The target is a bacterial YdhG-like domain-containing protein.

Target sequence: MVVINTFSDFLAKIDNVNHRERTEAILDWILKTFPNLKPEIKWNQPMFTDHGTYIIGFSTAKKHLAVAPEEVTIAKFSDQIKNSGYSHTKGLFRIGWEQEVDYKLLEEIIKFNIEDKLDTTTFWR

Starting minibinder sequence: ESAVERLAKKDLEAYSNEEFVRLIREALKELPSIDTKEVVKEIKEVGMHDPQILGVVNVVEELQ

A model of the two together, with the target as the first chain:
């Protein structure tokens, strides 16, 4: 099925078991750690929103999990992203499937976006 | 104007996932042979947000 409407649908399309289990673990960890975030599928990709604004989103690729927390947040955390061993663009960073997941970094990024976007009334910052 | 440029001008925020996939299928009819790297390059040049770009790439890969 090409159309994805649930996290379960998204995860089912990840053929590699280890990639799928890692992706699921990250999404579940976010739901538990930040229970006020709303899980959504938009543009066929899993993401989390808060009061209607985008907080963080994910996608899988052959060699990595892509993490997209918006350009402002990439710029703010660029040193920490590099120190965790992750490459990045202006708008996303990449957790290689062979790399450890830095949950401390993820937690700090998500906390920052929640706090920085408290007064945001649009989907994008 | 290319099919990718027209897709980028849509208010994709308002579209359901079914509508998003449909729009990409229609855009692909104009592009009979697509290199994913070329699609990503063109999308970035027109200013789509990263989650939208990732969505387009993954749908294109599924339809190929």
């Amino acid at each position: 099925m090409v159309v994805i409407n649930t996290f379960s649908d998204f995860l089912a399309k990840i053929d590699n078991v280890n990639h799928r289990e890692r992706t699921e673990a990250i999404l579940d960890w976010i739901l538990k750690t930040f229970p006020n975030l709303k899980p959504e599928i938009k543009w066929n990709q899993p993401m989390f929103t808060d009061h209607g604004t985008y907080i963080i989103g994910f996608s899988t690729a052959k060699k990595h999990l892509a993490v997209a927390p918006e350009e402002v947040t990439i710029a703010k955390f660029s040193d920490q992203i590099k120190n965790s061993g992750y490459s990045h663009t202006k708008g996303l960073f990449r957790i290689g499937w062979e790399q450890e997941v830095d949950y401390k970094l993820l937690e700090e990024i998500i906390k920052f976006n929640i706090e920085d976007k408290l007064d945001t009334t649009t989907f994008w910052r | 104007e290319s099919a990718v440029e027209r897709l980028a001008k849509k208010d994709l925020e308002a579209y359901s996932n079914e509508e998003f996939v449909r729009l990409i299928r229609e855009a692909l009819k104009e592009l009979p042979s697509i290199d994913t790297k070329e699609v990503v390059k063109e999308i970035k040049e027109v200013g789509m947000h990263d989650p939208q770009i990732l969505g387009v790439v993954n749908v294109v890969e599924e339809l190929q």

Every structure and outcome here is a model's prediction, not a laboratory measurement.

## Positions 49 and 58

Our first variant has H to Y at binder position 49 and N to L at position 58; its predicted classification is strongly affinity-reducing. In the starting design, our reference, loop residue H49 rests against target W124, while N58 in helix 4 hydrogen bonds to target Q45 and S59. Leucine cannot make those bonds, and tyrosine needs more room, but the variant has no reliable placement to inspect. We keep the reference.

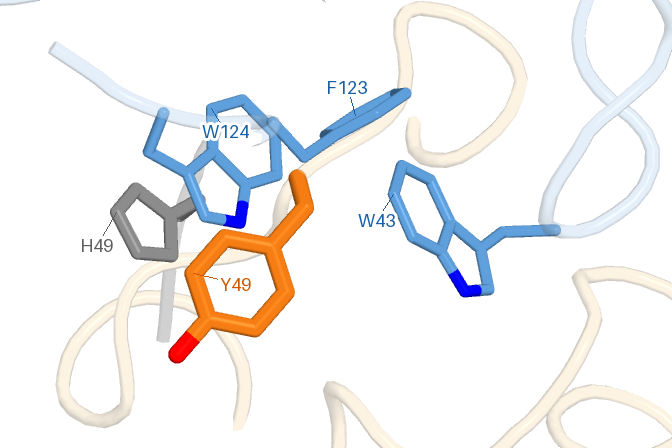
H to Y at position 49, overlaid on the reference pose, with the old side chain gray, the new one orange and target W43, F123 and W124 blue. Throughout, dashed lines are the polar contacts of just the one model drawn; the text follows the consensus of the predictions, so the two can differ.

## Positions 49, 50 and 51

Owing to H to P at position 49, D to E at 50 and P to I at 51, the complex is predicted to strengthen. Binder P49 still touches target W124. At the start of helix 4, D50 sat near the like-charged target E71; the longer E50 instead hydrogen bonds to target T89 and the G91 backbone, and meets L92. Binder I51 keeps proline's contact with target W43 and trades Y54 and W124 for F58 and A68. Less repulsion and better hydrophobic packing may both contribute. All three substitutions enter the new reference.

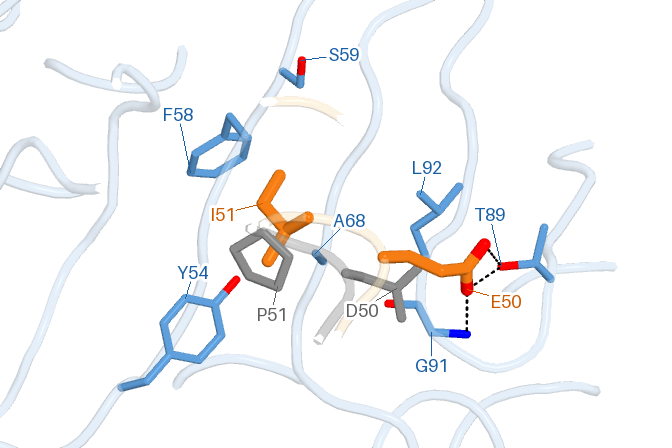
P to I at position 51 and D to E at 50, with target Y54, F58, A68, T89, G91 and L92.

## Positions 18, 20 and 59

According to the prediction, the variant with E to K at position 18, F to E at 20 and V to T at 59 binds far worse than the reference. In helix 2, binder E18 hydrogen bonds to target N5 and F20 lies against target W43; in helix 4, V59 meets target N44. No dependable new arrangement emerges. Replacing an aromatic ring with a charge beside tryptophan is a plausible cost, though we cannot separate the three.

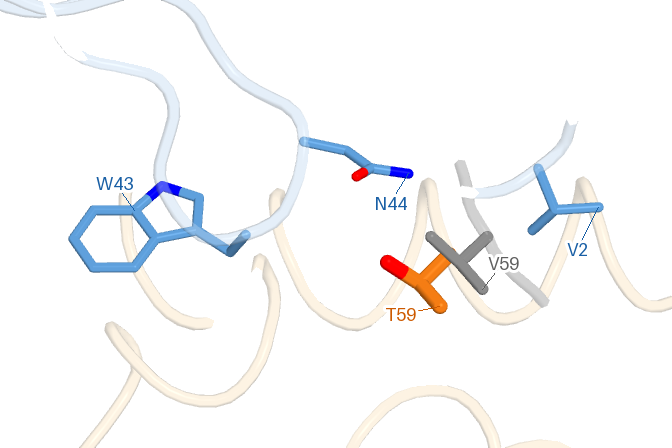
V to T at position 59, overlaid on the reference pose beside target V2, W43 and N44.

## Positions 50 and 63

The expected effect on affinity of E to G at position 50 and L to I at 63 is severely detrimental. Glycine removes the side chain that reaches target T89 and G91, and may loosen the helix. Isoleucine changes the branching where binder L63 meets target V2. The model cannot settle this complex, so either explanation remains an inference.

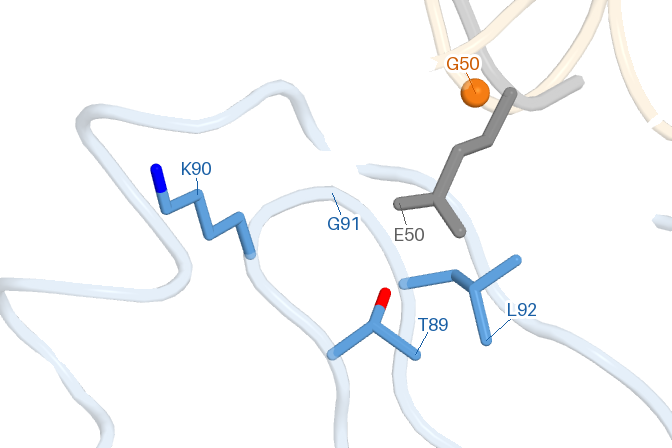
E to G at position 50, with target T89, K90, G91 and L92.

## Positions 26, 50 and 51

Now look at E to D at position 26, E to D at 50 and I to L at 51. The predicted call is reduced binding. Binder position 26 has no lasting target contact either way, and D50 preserves the bonds to target T89 and G91. Binder L51 leaves target A68 and picks up Q45, Y54 and G57, while binder V59 and L63 lose their contacts. Perhaps helix 4 sits differently, but the contacts give no clear cause.

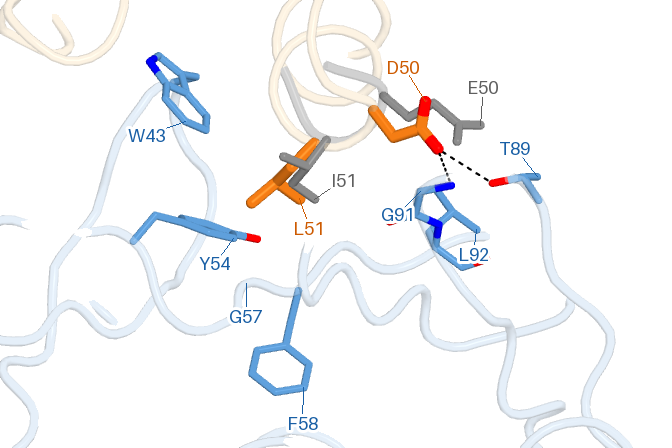
I to L at position 51 and E to D at 50, with target W43, Y54, F58, T89 and G91.

## Positions 13, 51 and 52

This variant has E to A at position 13, I to L at 51 and Q to M at 52; its computed classification is strongly affinity-reducing. In binder helix 1, A13 loses glutamate's hydrogen bond to target W124. Binder M52 keeps target W43 but leaves W124, and binder L51 again spreads toward target Y54 and G57 at the expense of A68. Leucine touches more neighbours, yet that does not rescue the combination.

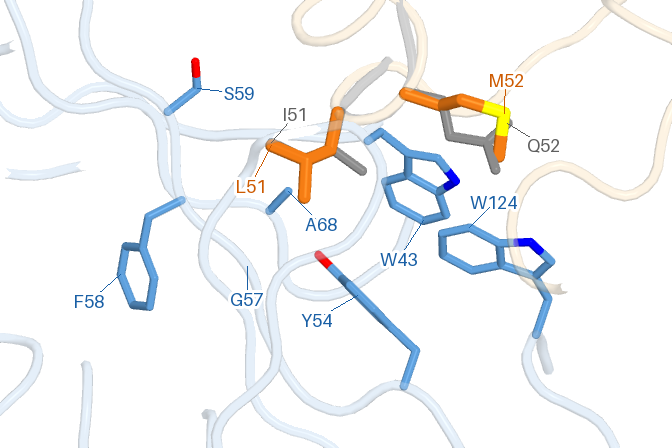
I to L at position 51 and Q to M at 52, with target W43, Y54, F58, A68 and W124.

## Positions 21 and 50

With V to Q at position 21 and E to Y at 50, the modelled complex weakens sharply. Binder V21 normally nestles against target V2 and V3, a nonpolar patch that probably suits glutamine poorly. Tyrosine also puts a rigid ring where flexible E50 reaches the target loop around T89. The new contacts are too uncertain to tell us which matters more.

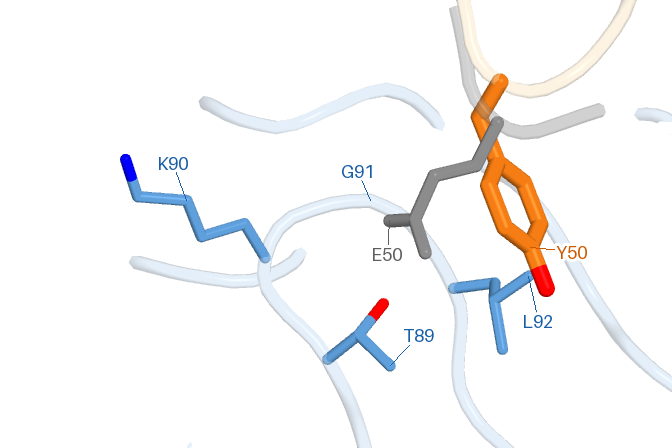
E to Y at position 50, overlaid on the reference pose beside target T89 through L92.

## Positions 17, 52 and 55

The prediction has the variant with N to I at position 17, Q to K at 52 and G to W at 55 binding far worse than the reference. Binder N17, in helix 2, hydrogen bonds to target N5 and the backbone of I4, I41 and W43, which an isoleucine side chain cannot do. Lysine brings charge beside target W43, and tryptophan may crowd the spot where binder G55 just grazes target W43 and Q45. We get no trustworthy structure to check this against.

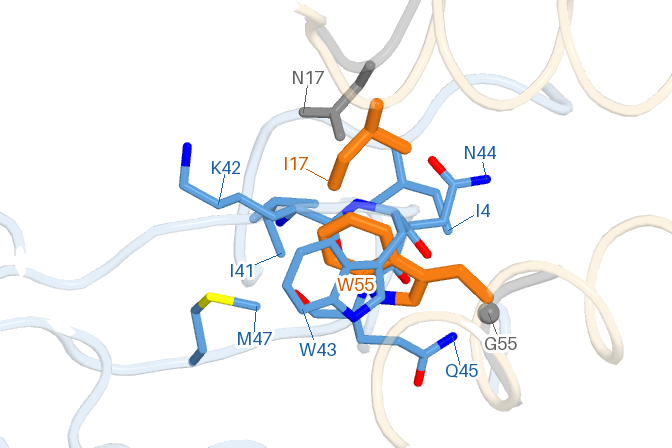
N to I at position 17 and G to W at 55, overlaid on the reference pose near target I4, I41, W43 and Q45.

## Positions 17 and 20

For N to E at position 17 and F to R at 20, the predicted effect on affinity is highly detrimental. Asparagine both donates and accepts hydrogen bonds, whereas charged glutamate only accepts, so it probably cannot match the target backbone in the same way. Arginine meanwhile replaces the ring lying against target W43. The binder finds no convincing position.

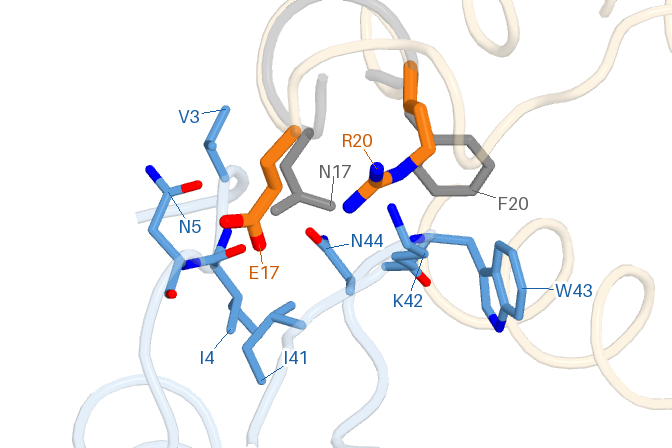
N to E at position 17 and F to R at 20, overlaid on the reference pose near target I4, N5, I41 and W43.

## Positions 13, 50 and 51

Consider E to I at position 13, E to Q at 50 and I to N at 51. The predicted call is greatly reduced binding. Binder Q50 retains glutamate's contacts, but I13 loses the hydrogen bonds to target K42 and W124. Binder N51 only brushes target W43, F58 and A68, where isoleucine packed. That suggests a small polar side chain fills this hydrophobic site poorly, although the other substitutions may contribute.

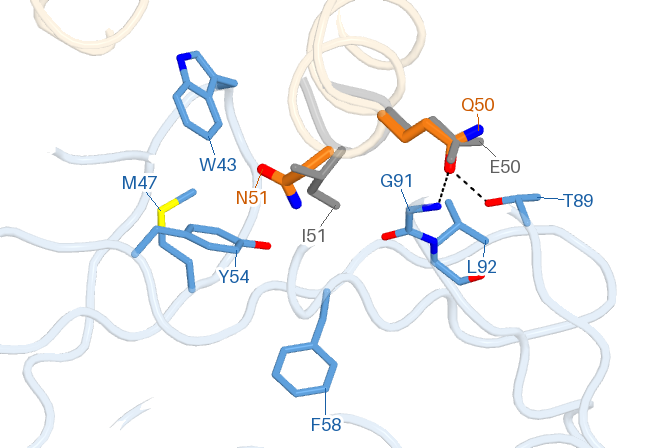
I to N at position 51 and E to Q at 50, with target W43, Y54, F58, T89 and G91.

## Positions 18 and 63

Here the variant is E to Q at position 18 with L to Y at 63; its predicted classification is affinity-reducing. Binder Q18 stays against target V3 but drops the bond to N5, and binder Y63 loses leucine's hold on target V2. Binder N17 also exchanges some bonding partners, and V21 leaves target V2. A looser grip on the target's N-terminal stretch may explain the result.

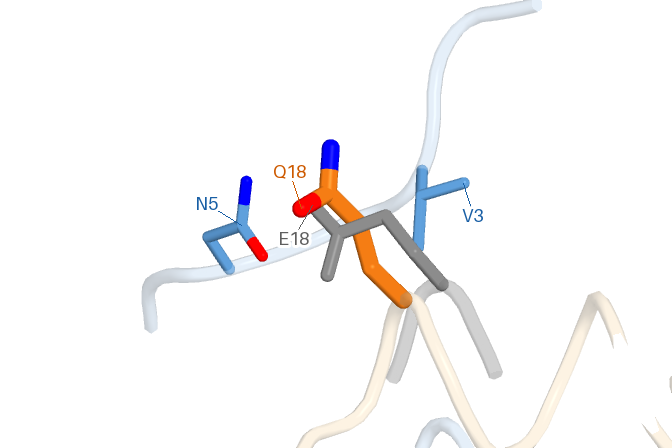
E to Q at position 18, with target V3 and N5.

## Positions 49, 55 and 63

Owing to P to L at position 49, G to M at 55 and L to M at 63, the complex is expected to weaken greatly. In the reference, P49 meets target W124 and L63 meets target V2; the variant's contacts cannot be assigned with confidence. Again a large side chain replaces binder G55 near target W43 and Q45, so crowding is plausible, though unproven.

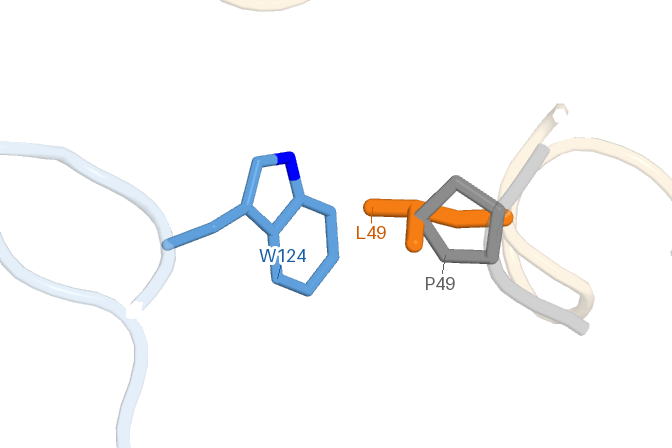
P to L at position 49, overlaid on the reference pose beside target W124.

## Positions 11 and 43

According to the prediction, the variant with D to L at binder position 11 and I to L at binder position 43 binds better than the reference. These sites, in helices 1 and 3, make no steady contact with the target before or after. Elsewhere, binder N17 gains a bond to the target N44 backbone, N58 bonds to target S59 and I51 reaches target Q45, while E13 loses contacts. The benefit may be indirect, through how the helices settle. Both substitutions are carried into the new reference.

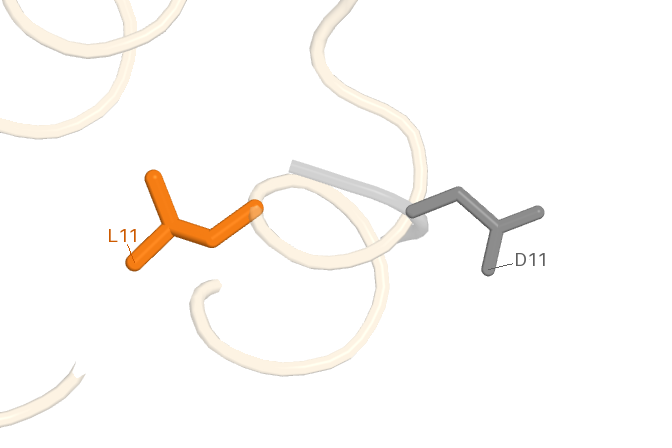
D to L at position 11, with the old binder overlaid on the new pose and no target residue near enough to draw.

## Positions 52 and 54

The computed effect on affinity of Q to M at position 52 and L to A at 54 is beneficial. Binder M52 lies against target W43 as glutamine did, offering the ring a less polar surface. Binder A54 only skims target S59, where leucine packed, while I51 adds target Y54 and G57. Trimming position 54 may let helix 4 seat better. Methionine appeared earlier in a losing combination, so the credit belongs to this pair, which joins the reference.

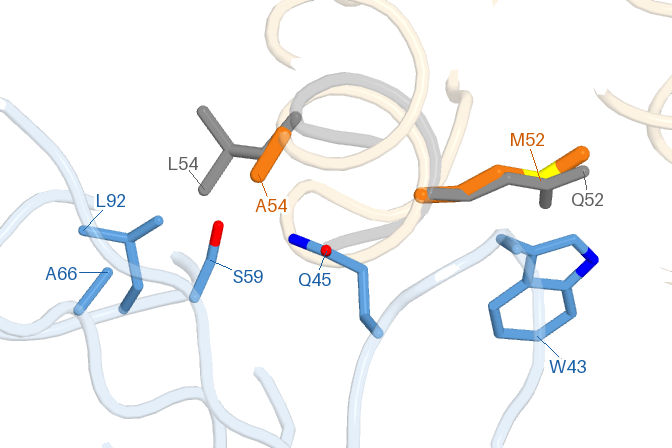
L to A at position 54 and Q to M at 52, with target W43, Q45, S59, A66 and L92.

## Positions 11, 49 and 51

Take L to D at position 11, P to R at 49 and I to L at 51. The predicted call is much weaker binding. Binder D11 loses leucine's faint touch on target W43, and L51 trades target W43 for S59. Binder R49 keeps target W124 and adds a salt bridge to E70, but N17 and N58 on the binder lose their bonds to target N44 and S59, respectively. An attractive new charge pair does not guarantee a better interface.

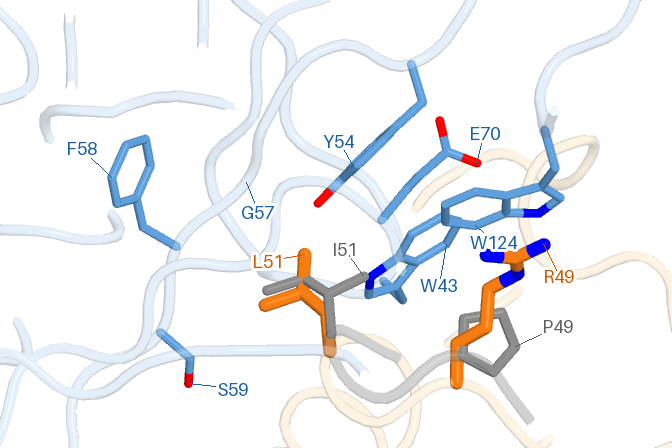
I to L at position 51 and P to R at 49, with target W43, F58, S59, E70 and W124.

## Positions 17 and 58

This variant carries N to L at position 17 and N to H at 58; its modelled classification is strongly affinity-reducing. Binder L17 touches target V3, I4 and N44 but gives up asparagine's whole hydrogen bond network, and binder E18 and V21 lose contacts too. Binder H58 keeps the bond to target S59 and adds Q45 and the T60 backbone. The loss at position 17 looks the likelier cause.

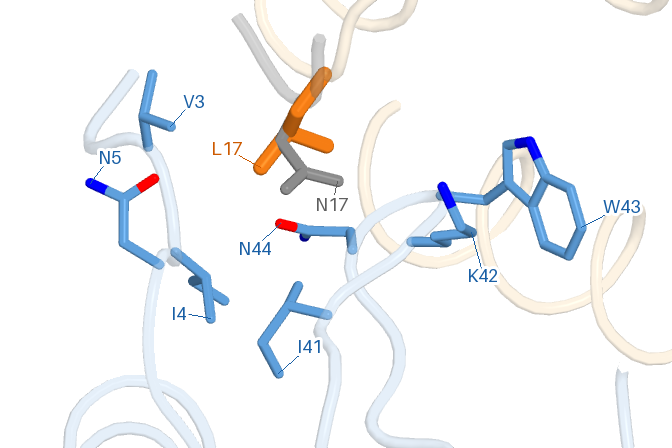
N to L at position 17, with target V3, I4, N5, I41, W43 and N44.

## Positions 50 and 58

With E to R at position 50 and N to H at 58, the complex is predicted to hold about as well as before. Binder R50 stays against target G91 and L92 without glutamate's hydrogen bonds. Binder H58 keeps target S59, adds bonds to Q45 and the T60 backbone, and touches F10. Gains and losses may cancel, and histidine's tolerance here further implicates L17 in the previous variant. The reference stays.

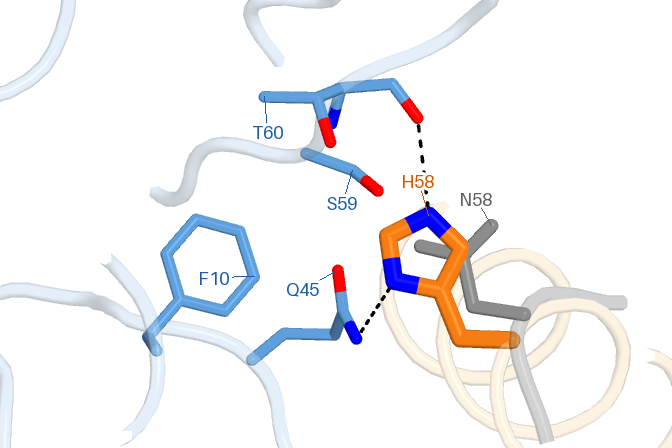
N to H at position 58, with target F10, Q45, S59 and T60.

## What this target wants

The best design, predicted to bind far better than the start, carries L11, L43, P49, E50, I51, M52 and A54.

Its sequence: ESAVERLAKKLLEAYSNEEFVRLIREALKELPSIDTKEVVKELKEVGMPEIMIAGVVNVVEELQ

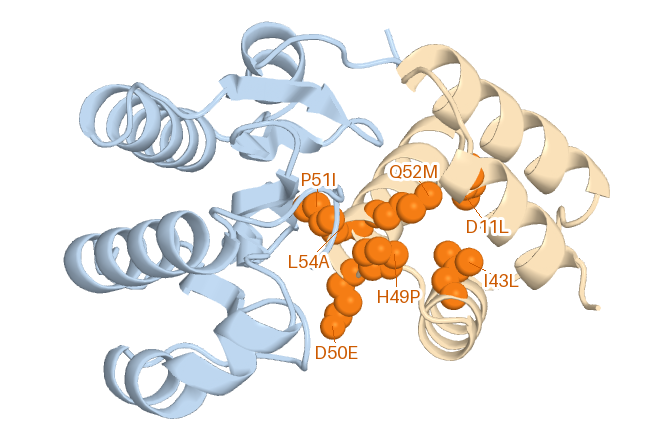
The final complex, with the target pale blue, the binder pale orange and side chains that differ from the start as orange spheres.

In binder helix 2, the predictions favor asparagine at 17 to bond with the target backbone, glutamate at 18 for target N5, an aromatic ring at 20 against target W43, and a compact hydrophobe at 21 for target V2 and V3.

Around helix 4, they favor proline at 49 beside target W124, isoleucine at 51 among target W43, Y54, F58 and A68, and methionine at 52 paired with alanine at 54. Glutamate at 50 suits the target's T89 loop and asparagine at 58 bonds to target S59, although arginine and histidine together do about as well. Binder V59 against target N44, and the salt bridge from binder E62 to target K13, complete the interface.

The predictions disfavor combinations that replace binder N17, put charge at 20, add bulk at 55, use glycine or tyrosine at 50, or swap I51 for asparagine or even leucine. Because every variant changes several residues, each of these single-position preferences remains an inference.